The target is the flagellar protein FliL from an unclassified Oleiphilus, possibly a single domain of it: MKFALAFILSMFVTSWAVAEDGETPSKRSIYHNISPAFVSNFGLSEKKLSYVKAEVSLKVENEELLEKVKQNEALVRHQIVMLLSAQTKEQMSAPAAQETIRVAALSRVKEALAEEIGKTGVEDLLFTSFVVQI

The starting design is a 68-residue minibinder: SPTIEYSREYYYQNLDILEMAIEQVEKIENDPNSSKEEIERAKRVLKRVGKGVIKALKIYIYVLTYDD

The predicted pose of the binder on its target:
Amino acid sequence: MKFALAFILSMFVTSWAVAEDGETPSKRSIYHNISPAFVSNFGLSEKKLSYVKAEVSLKVENEELLEKVKQNEALVRHQIVMLLSAQTKEQMSAPAAQETIRVAALSRVKEALAEEIGKTGVEDLLFTSFVVQI
Amino acid sequence: SPTIEYSREYYYQNLDILEMAIEQVEKIENDPNSSKEEIERAKRVLKRVGKGVIKALKIYIYVLTYDD
């Protein structure tokens, strides 16, 4: 009994010291909100244009890559705003429209960043608000 | 008209994106440490964004011409 208790306490102290020395660098993804919100017309072949207003957050791999994304905000915003403007009323009316557009926006942003700066850095794109007026 | 207001806002957003792209080109060109490749990339982005502004302007003009 005494040896088992002393052994357990020794393991706790050792584990606690190891945990306290747990200085392994931890890369944590960062959510970056892109402001201001995106406003775009769509349905360009129609006499009365529709509009969309979207709020976007990017999930970025780390702070270094976030700075590169911020340095290229014009490219990122351009991809998103052009994608939104290219939608038809039928596409925006589809039941899965928001998810379909989200996946496409993520793909376009990743491809544009890879093409222009050699890195994507963006893990995910989220619509934190998505309002459509047809 | 709400359509005119949204078309104007869309056009102004593209102008703001263009301003960001111009500022980035100026920053990169004035930095003595910038490589030729960095300058060319910034200019390619500026060109792409400029095409977006033209598209947004055409939409705005269309709406102003034909919207009640």

The site on FliL has two main parts. A strand and its adjoining loops present A37 to N41, L44, L49 and Y51, while a helical stretch runs from Q71 to A86, with the acidic pair E115 and E116 nearby. The binder covers this surface with two helices. Its first helix places Y6, E9, Y10 and Q13 along the strand region, and I17 and M20 against the target helix. Its second reaches from the acidic pair to the target's L44 and L49.

All structures and outcomes described here are computed predictions, and none is an experimental measurement. Each design makes one mutation in the template, meaning the best binder so far.

## Design 1: I17->W

I17->W scores far below the starting template. The isoleucine, on the first helix, rests against the target's A74, R77 and H78, whereas with tryptophan no reliable binding arrangement is predicted. The large indole ring probably cannot fit between the two helical surfaces.

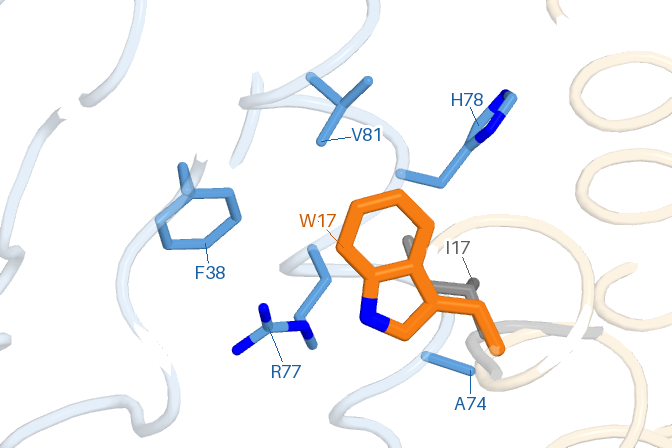
I17->W near target residues A74, R77 and H78, with the old side chain in gray, the new one in orange and the target's residues in blue. These views use one predicted model apiece and draw its polar contacts as dashes; only those that persist from model to model count as bonds in the text.

## Design 2: Q13->E

The calculation disfavors Q13->E. Glutamine hydrogen-bonds to the backbone of target A37 and V39 and lies against F38 and V39; the glutamate version cannot be placed with confidence. Glutamate has nearly the same shape, but it is charged and its side chain lacks a hydrogen-bond donor, so it likely pairs poorly with backbone carbonyls.

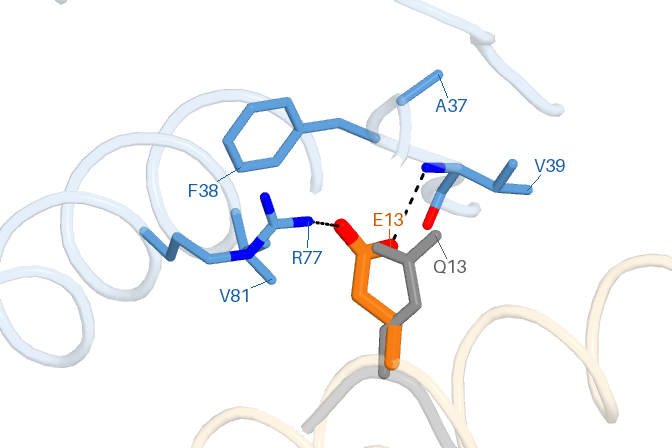
Q13->E with target residues A37, F38 and V39.

## Design 3: R48->F

On the second helix, R48->F scores below the template. Arginine forms salt bridges with the target's E115 and E116, while phenylalanine leans on H78 instead. The ring contact apparently does not repay the loss of a flexible, charged side chain.

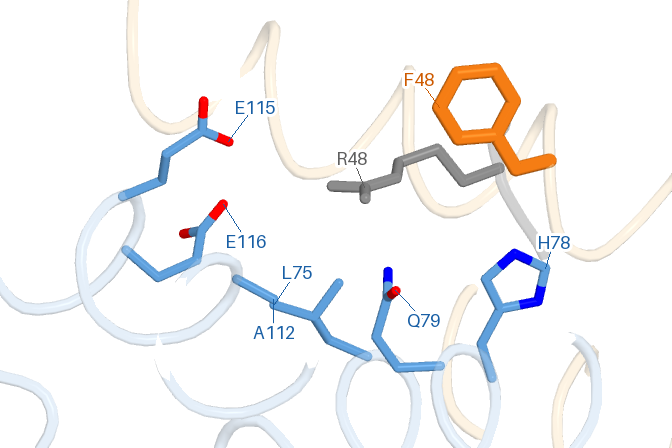
R48->F with target residues H78, E115 and E116.

## Design 4: A21->E

A21->E is disfavored by the calculation. This first-helix alanine only grazes target A74, yet glutamate leaves the complex without a dependable model. Either the added size or the charge could be responsible.

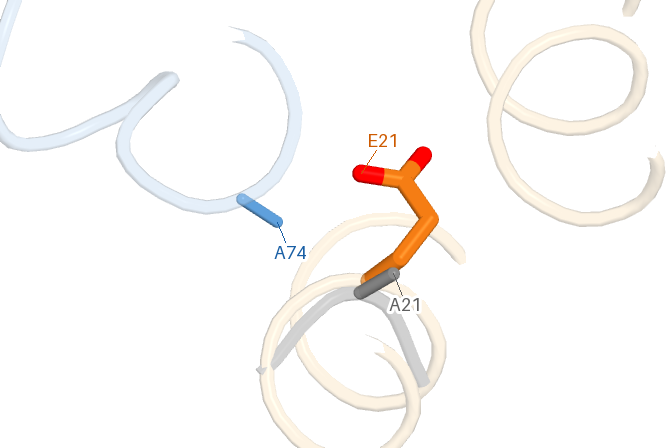
A21->E beside target residue A74.

## Design 5: A21->V

With A21->V, the design scores far below the template. The light contact with target A74 again gives way to an uncertain placement. Valine is uncharged, which points toward size as the problem, and its branching close to the backbone also suits a helix poorly.

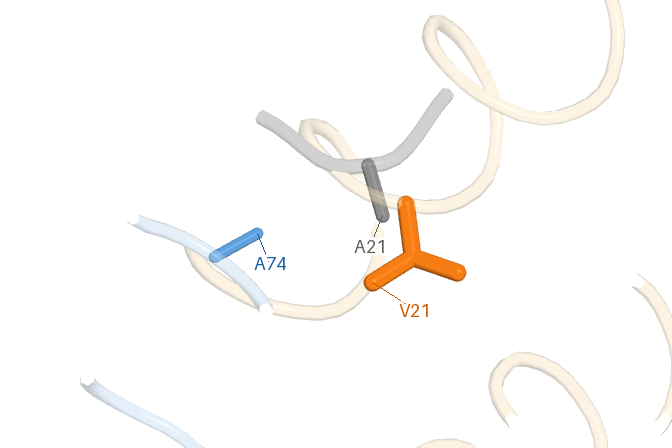
A21->V beside target residue A74.

## Design 6: Y6->I

Y6->I scores above the template and is carried forward. Near the start of the first helix, tyrosine touches and hydrogen-bonds to target Y51. Isoleucine gives up that bond but contacts both Y51 and V39, suggesting that a compact nonpolar group fits this patch better. The gain comes despite two losses elsewhere: binder R41's hydrogen bond to the target's E116 backbone, and binder R48's salt bridge to E115.

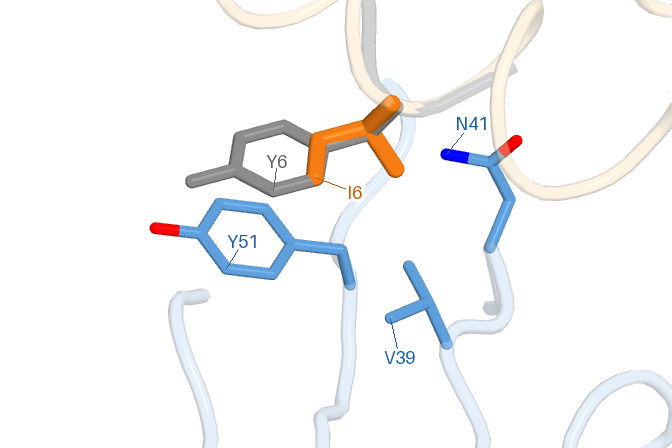
Y6->I with target residues V39, N41 and Y51.

## Design 7: G52->L

The calculation strongly disfavors G52->L. Glycine, on the second helix, just brushes target M82, and the leucine design has no trustworthy predicted position. The absence of a side chain here may be what lets the helices approach closely.

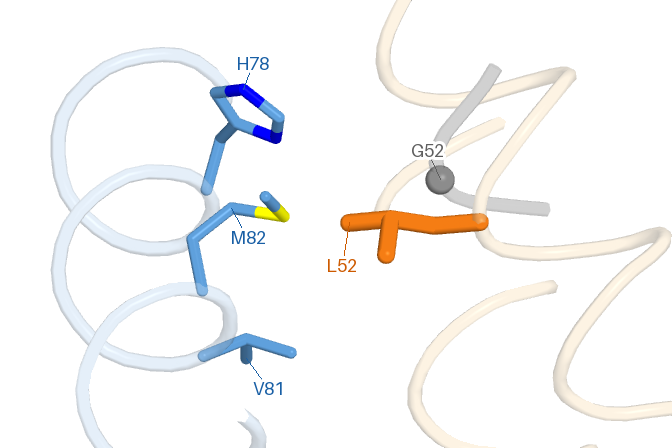
G52->L with target residues H78, V81 and M82.

## Design 8: A21->W

A21->W scores far below the template. Where alanine sits at the edge of contact with target A74, tryptophan yields no convincing complex. This fits the idea that position 21 has very little room.

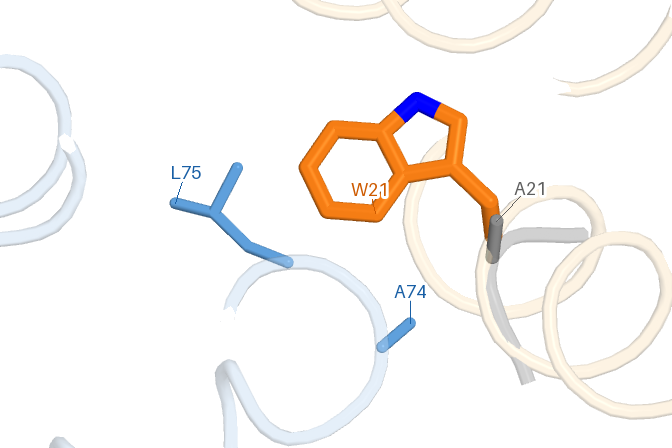
A21->W with target residues A74 and L75.

## Design 9: Q24->R

Q24->R is favored by the calculation and joins I6 in the template. On the first helix, glutamine's hydrogen bond to the backbone of target Q71 is replaced by arginine lying against that residue. Binder R41 regains its bond to the target's E116 backbone, while binder M20 loses contact with target R77. These exchanges do not clearly explain the gain.

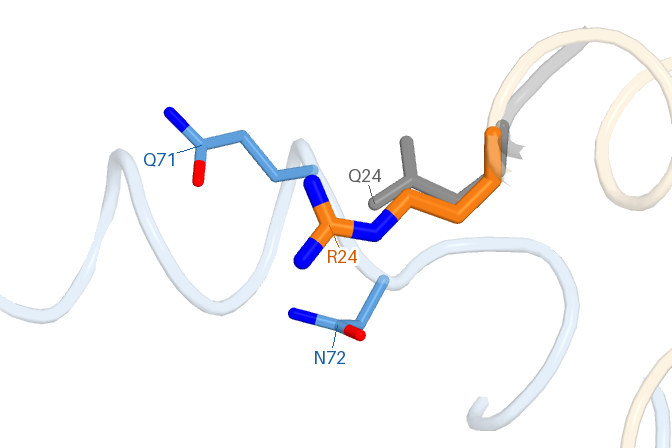
Q24->R with target residues Q71 and N72.

## Design 10: R48->Q

R48->Q scores about level with the template and is not kept. By now the arginine has no steady salt bridge and only skims target H78; glutamine similarly skims H78 and Q79. Binder R44 picks up a salt bridge to target E115. Position 48 seems to have little to lose in this template.

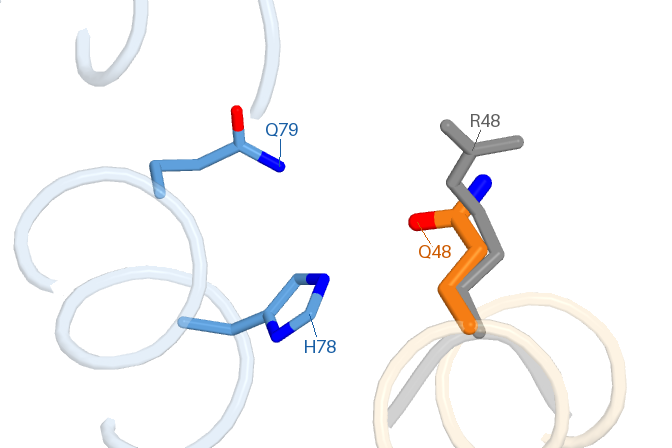
R48->Q with target residues H78 and Q79.

## Design 11: E9->N

The design with E9->N scores below the template. Glutamate rests on target V39, probably through the nonpolar part of its side chain, and the shorter asparagine makes no lasting target contact. Binder Q13 also loses its bond to the target's A37 backbone, although binder M20 recovers contact with R77. Reach appears to matter at position 9.

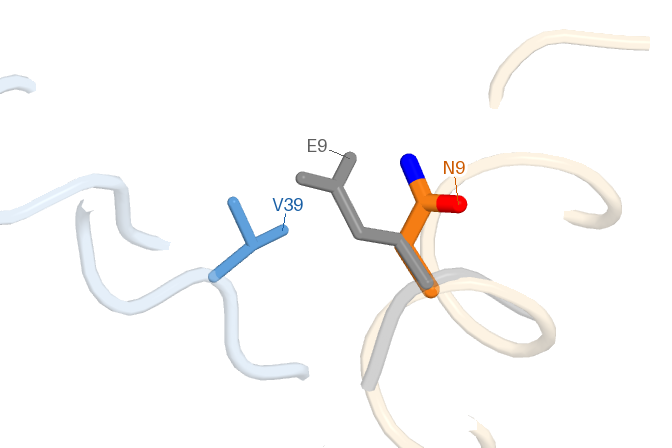
E9->N beside target residue V39.

## Design 12: I17->L

I17->L is strongly disfavored by the calculation. Isoleucine's fit against target A74, R77 and H78 is replaced by a complex too uncertain to interpret. The two side chains have the same volume and differ in where they branch, so this spot probably selects for shape as well as hydrophobicity.

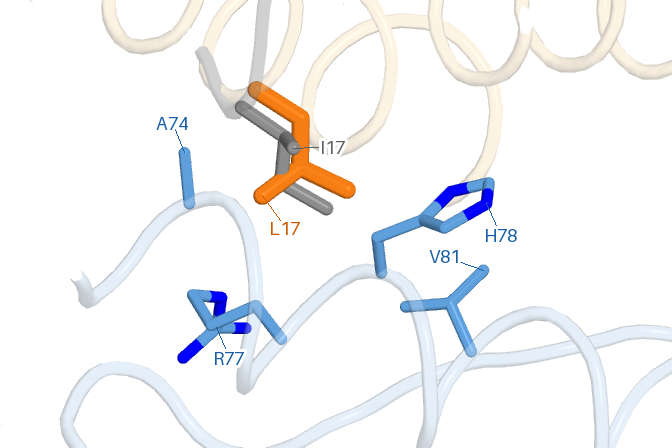
I17->L with target residues A74, R77, H78 and V81.

## Design 13: A21->L

A21->L scores far below the template. Alanine's glancing contact with target A74 is again exchanged for an unresolved binding position. Leucine is comfortable in helices, so crowding is the simplest inference covering glutamate, valine, tryptophan and leucine alike.

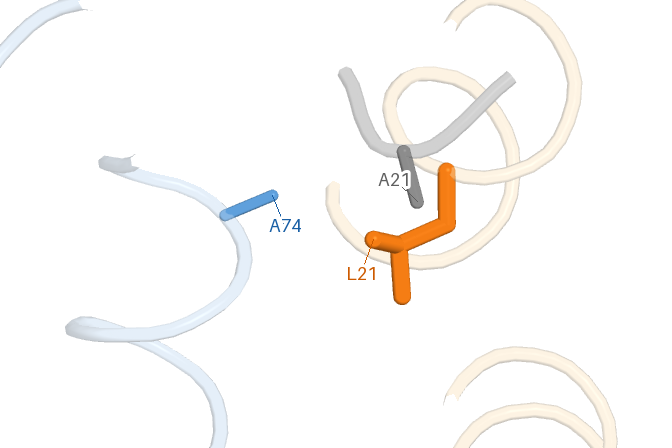
A21->L beside target residue A74.

## Design 14: Y10->F

The calculation favors Y10->F, which enters the template alongside I6 and R24. Tyrosine contacts target S40, V81 and S85 and hydrogen-bonds to S85. Phenylalanine loses the bond but keeps those neighbors and adds V39 and M82. Without the hydroxyl, the ring may settle more snugly between the target's strand and helix. Binder Y62 also comes to rest on target L49.

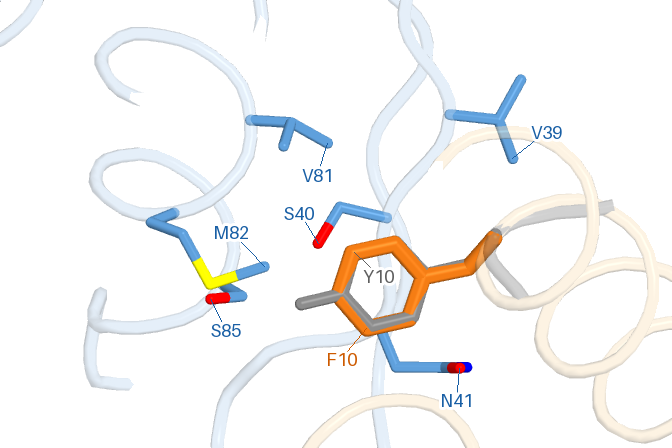
Y10->F with target residues V39, S40, V81, M82 and S85.

## Design 15: R48->Q

Made in the template that now carries F10, R48->Q is neither favored nor disfavored, and arginine stays. Both side chains make only faint contact with target L75, H78 and Q79, consistent with a peripheral position that accepts either polar residue.

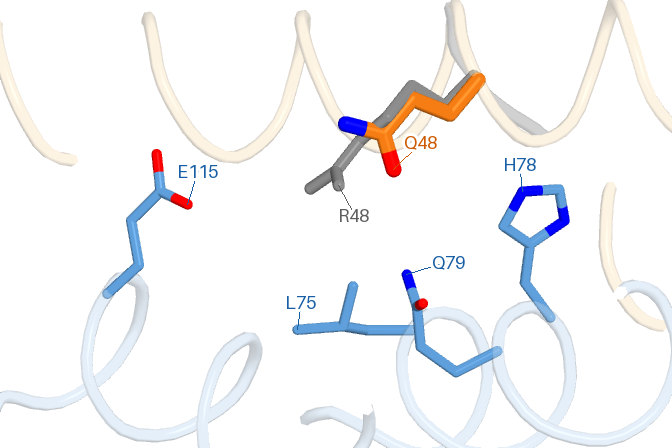
R48->Q with target residues L75, H78 and Q79.

## Design 16: F10->L

F10->L scores about the same as the template, which keeps phenylalanine. Of the ring's target partners, V39, S40, V81, M82 and S85, leucine retains only S40. Binder Q13 also stops nestling against target F38 and V39, while binder V63 gains contact with target L49. The contacts do not explain why these losses cost so little.

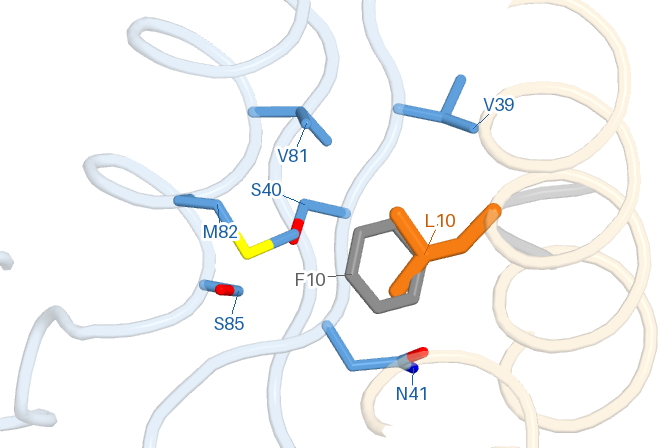
F10->L with target residues V39, S40, V81, M82 and S85.

## Design 17: F10->E

F10->E scores far below the template. Glutamate touches target S40 and hydrogen-bonds to S40 and N41, including the N41 backbone, but abandons the ring's other partners. Binder Q13 loses its bond to target A37 and its packing against F38 and V39. New contacts from binder S7, M20 and R41 do not compensate. Since leucine sheds similar packing without penalty, the likely cost is placing a charge in a largely nonpolar groove.

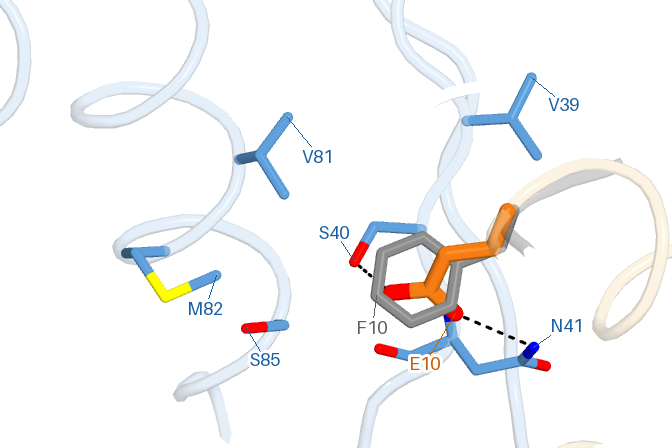
F10->E with target residues S40, N41, V81 and M82.

## The resulting binder

The best design combines Y6->I, Q24->R and Y10->F, scores far above the start, and has a confidently predicted interface: SPTIEISREFYYQNLDILEMAIERVEKIENDPNSSKEEIERAKRVLKRVGKGVIKALKIYIYVLTYDD

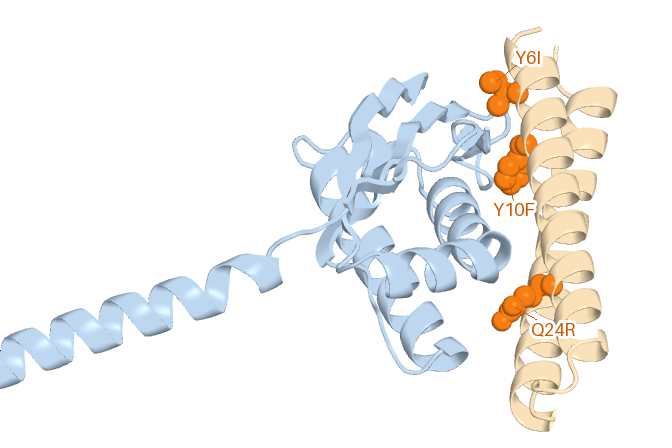
The whole final complex, with the target in pale blue, the binder in pale orange and the side chains that differ from the start as orange spheres.

Against FliL, the predictions favor a binder whose first helix fits closely along the target's strand and helix. They prefer isoleucine to tyrosine at position 6, facing target V39 and Y51. Position 10 is best nonpolar: phenylalanine spans the groove from target V39 to M82, and leucine does about as well. Glutamine at 13 supplies an amide for the target backbone, glutamate at 9 reaches target V39, and isoleucine at 17 fits against target A74, R77 and H78. Arginine is favored over glutamine at 24, beside target Q71, for reasons that remain unclear.

In the model, the second helix adds support, with binder V45 and V49 on target L75 and H78, binder I59 and Y62 on target L44 and L49, and hydrogen bonds from binder R41 and K55 to the target's E116 backbone and S85. These positions are untested by mutation. Binder position 48 accepts arginine or glutamine in the later templates, while phenylalanine is disfavored in the starting one.

The predictions argue against a negative charge at binder positions 10 and 13, a shortening to asparagine at 9, and a change of size or branching at 17. They also favor keeping the binder's A21 and G52 small: a residue that hardly contacts the target may still have no room to grow.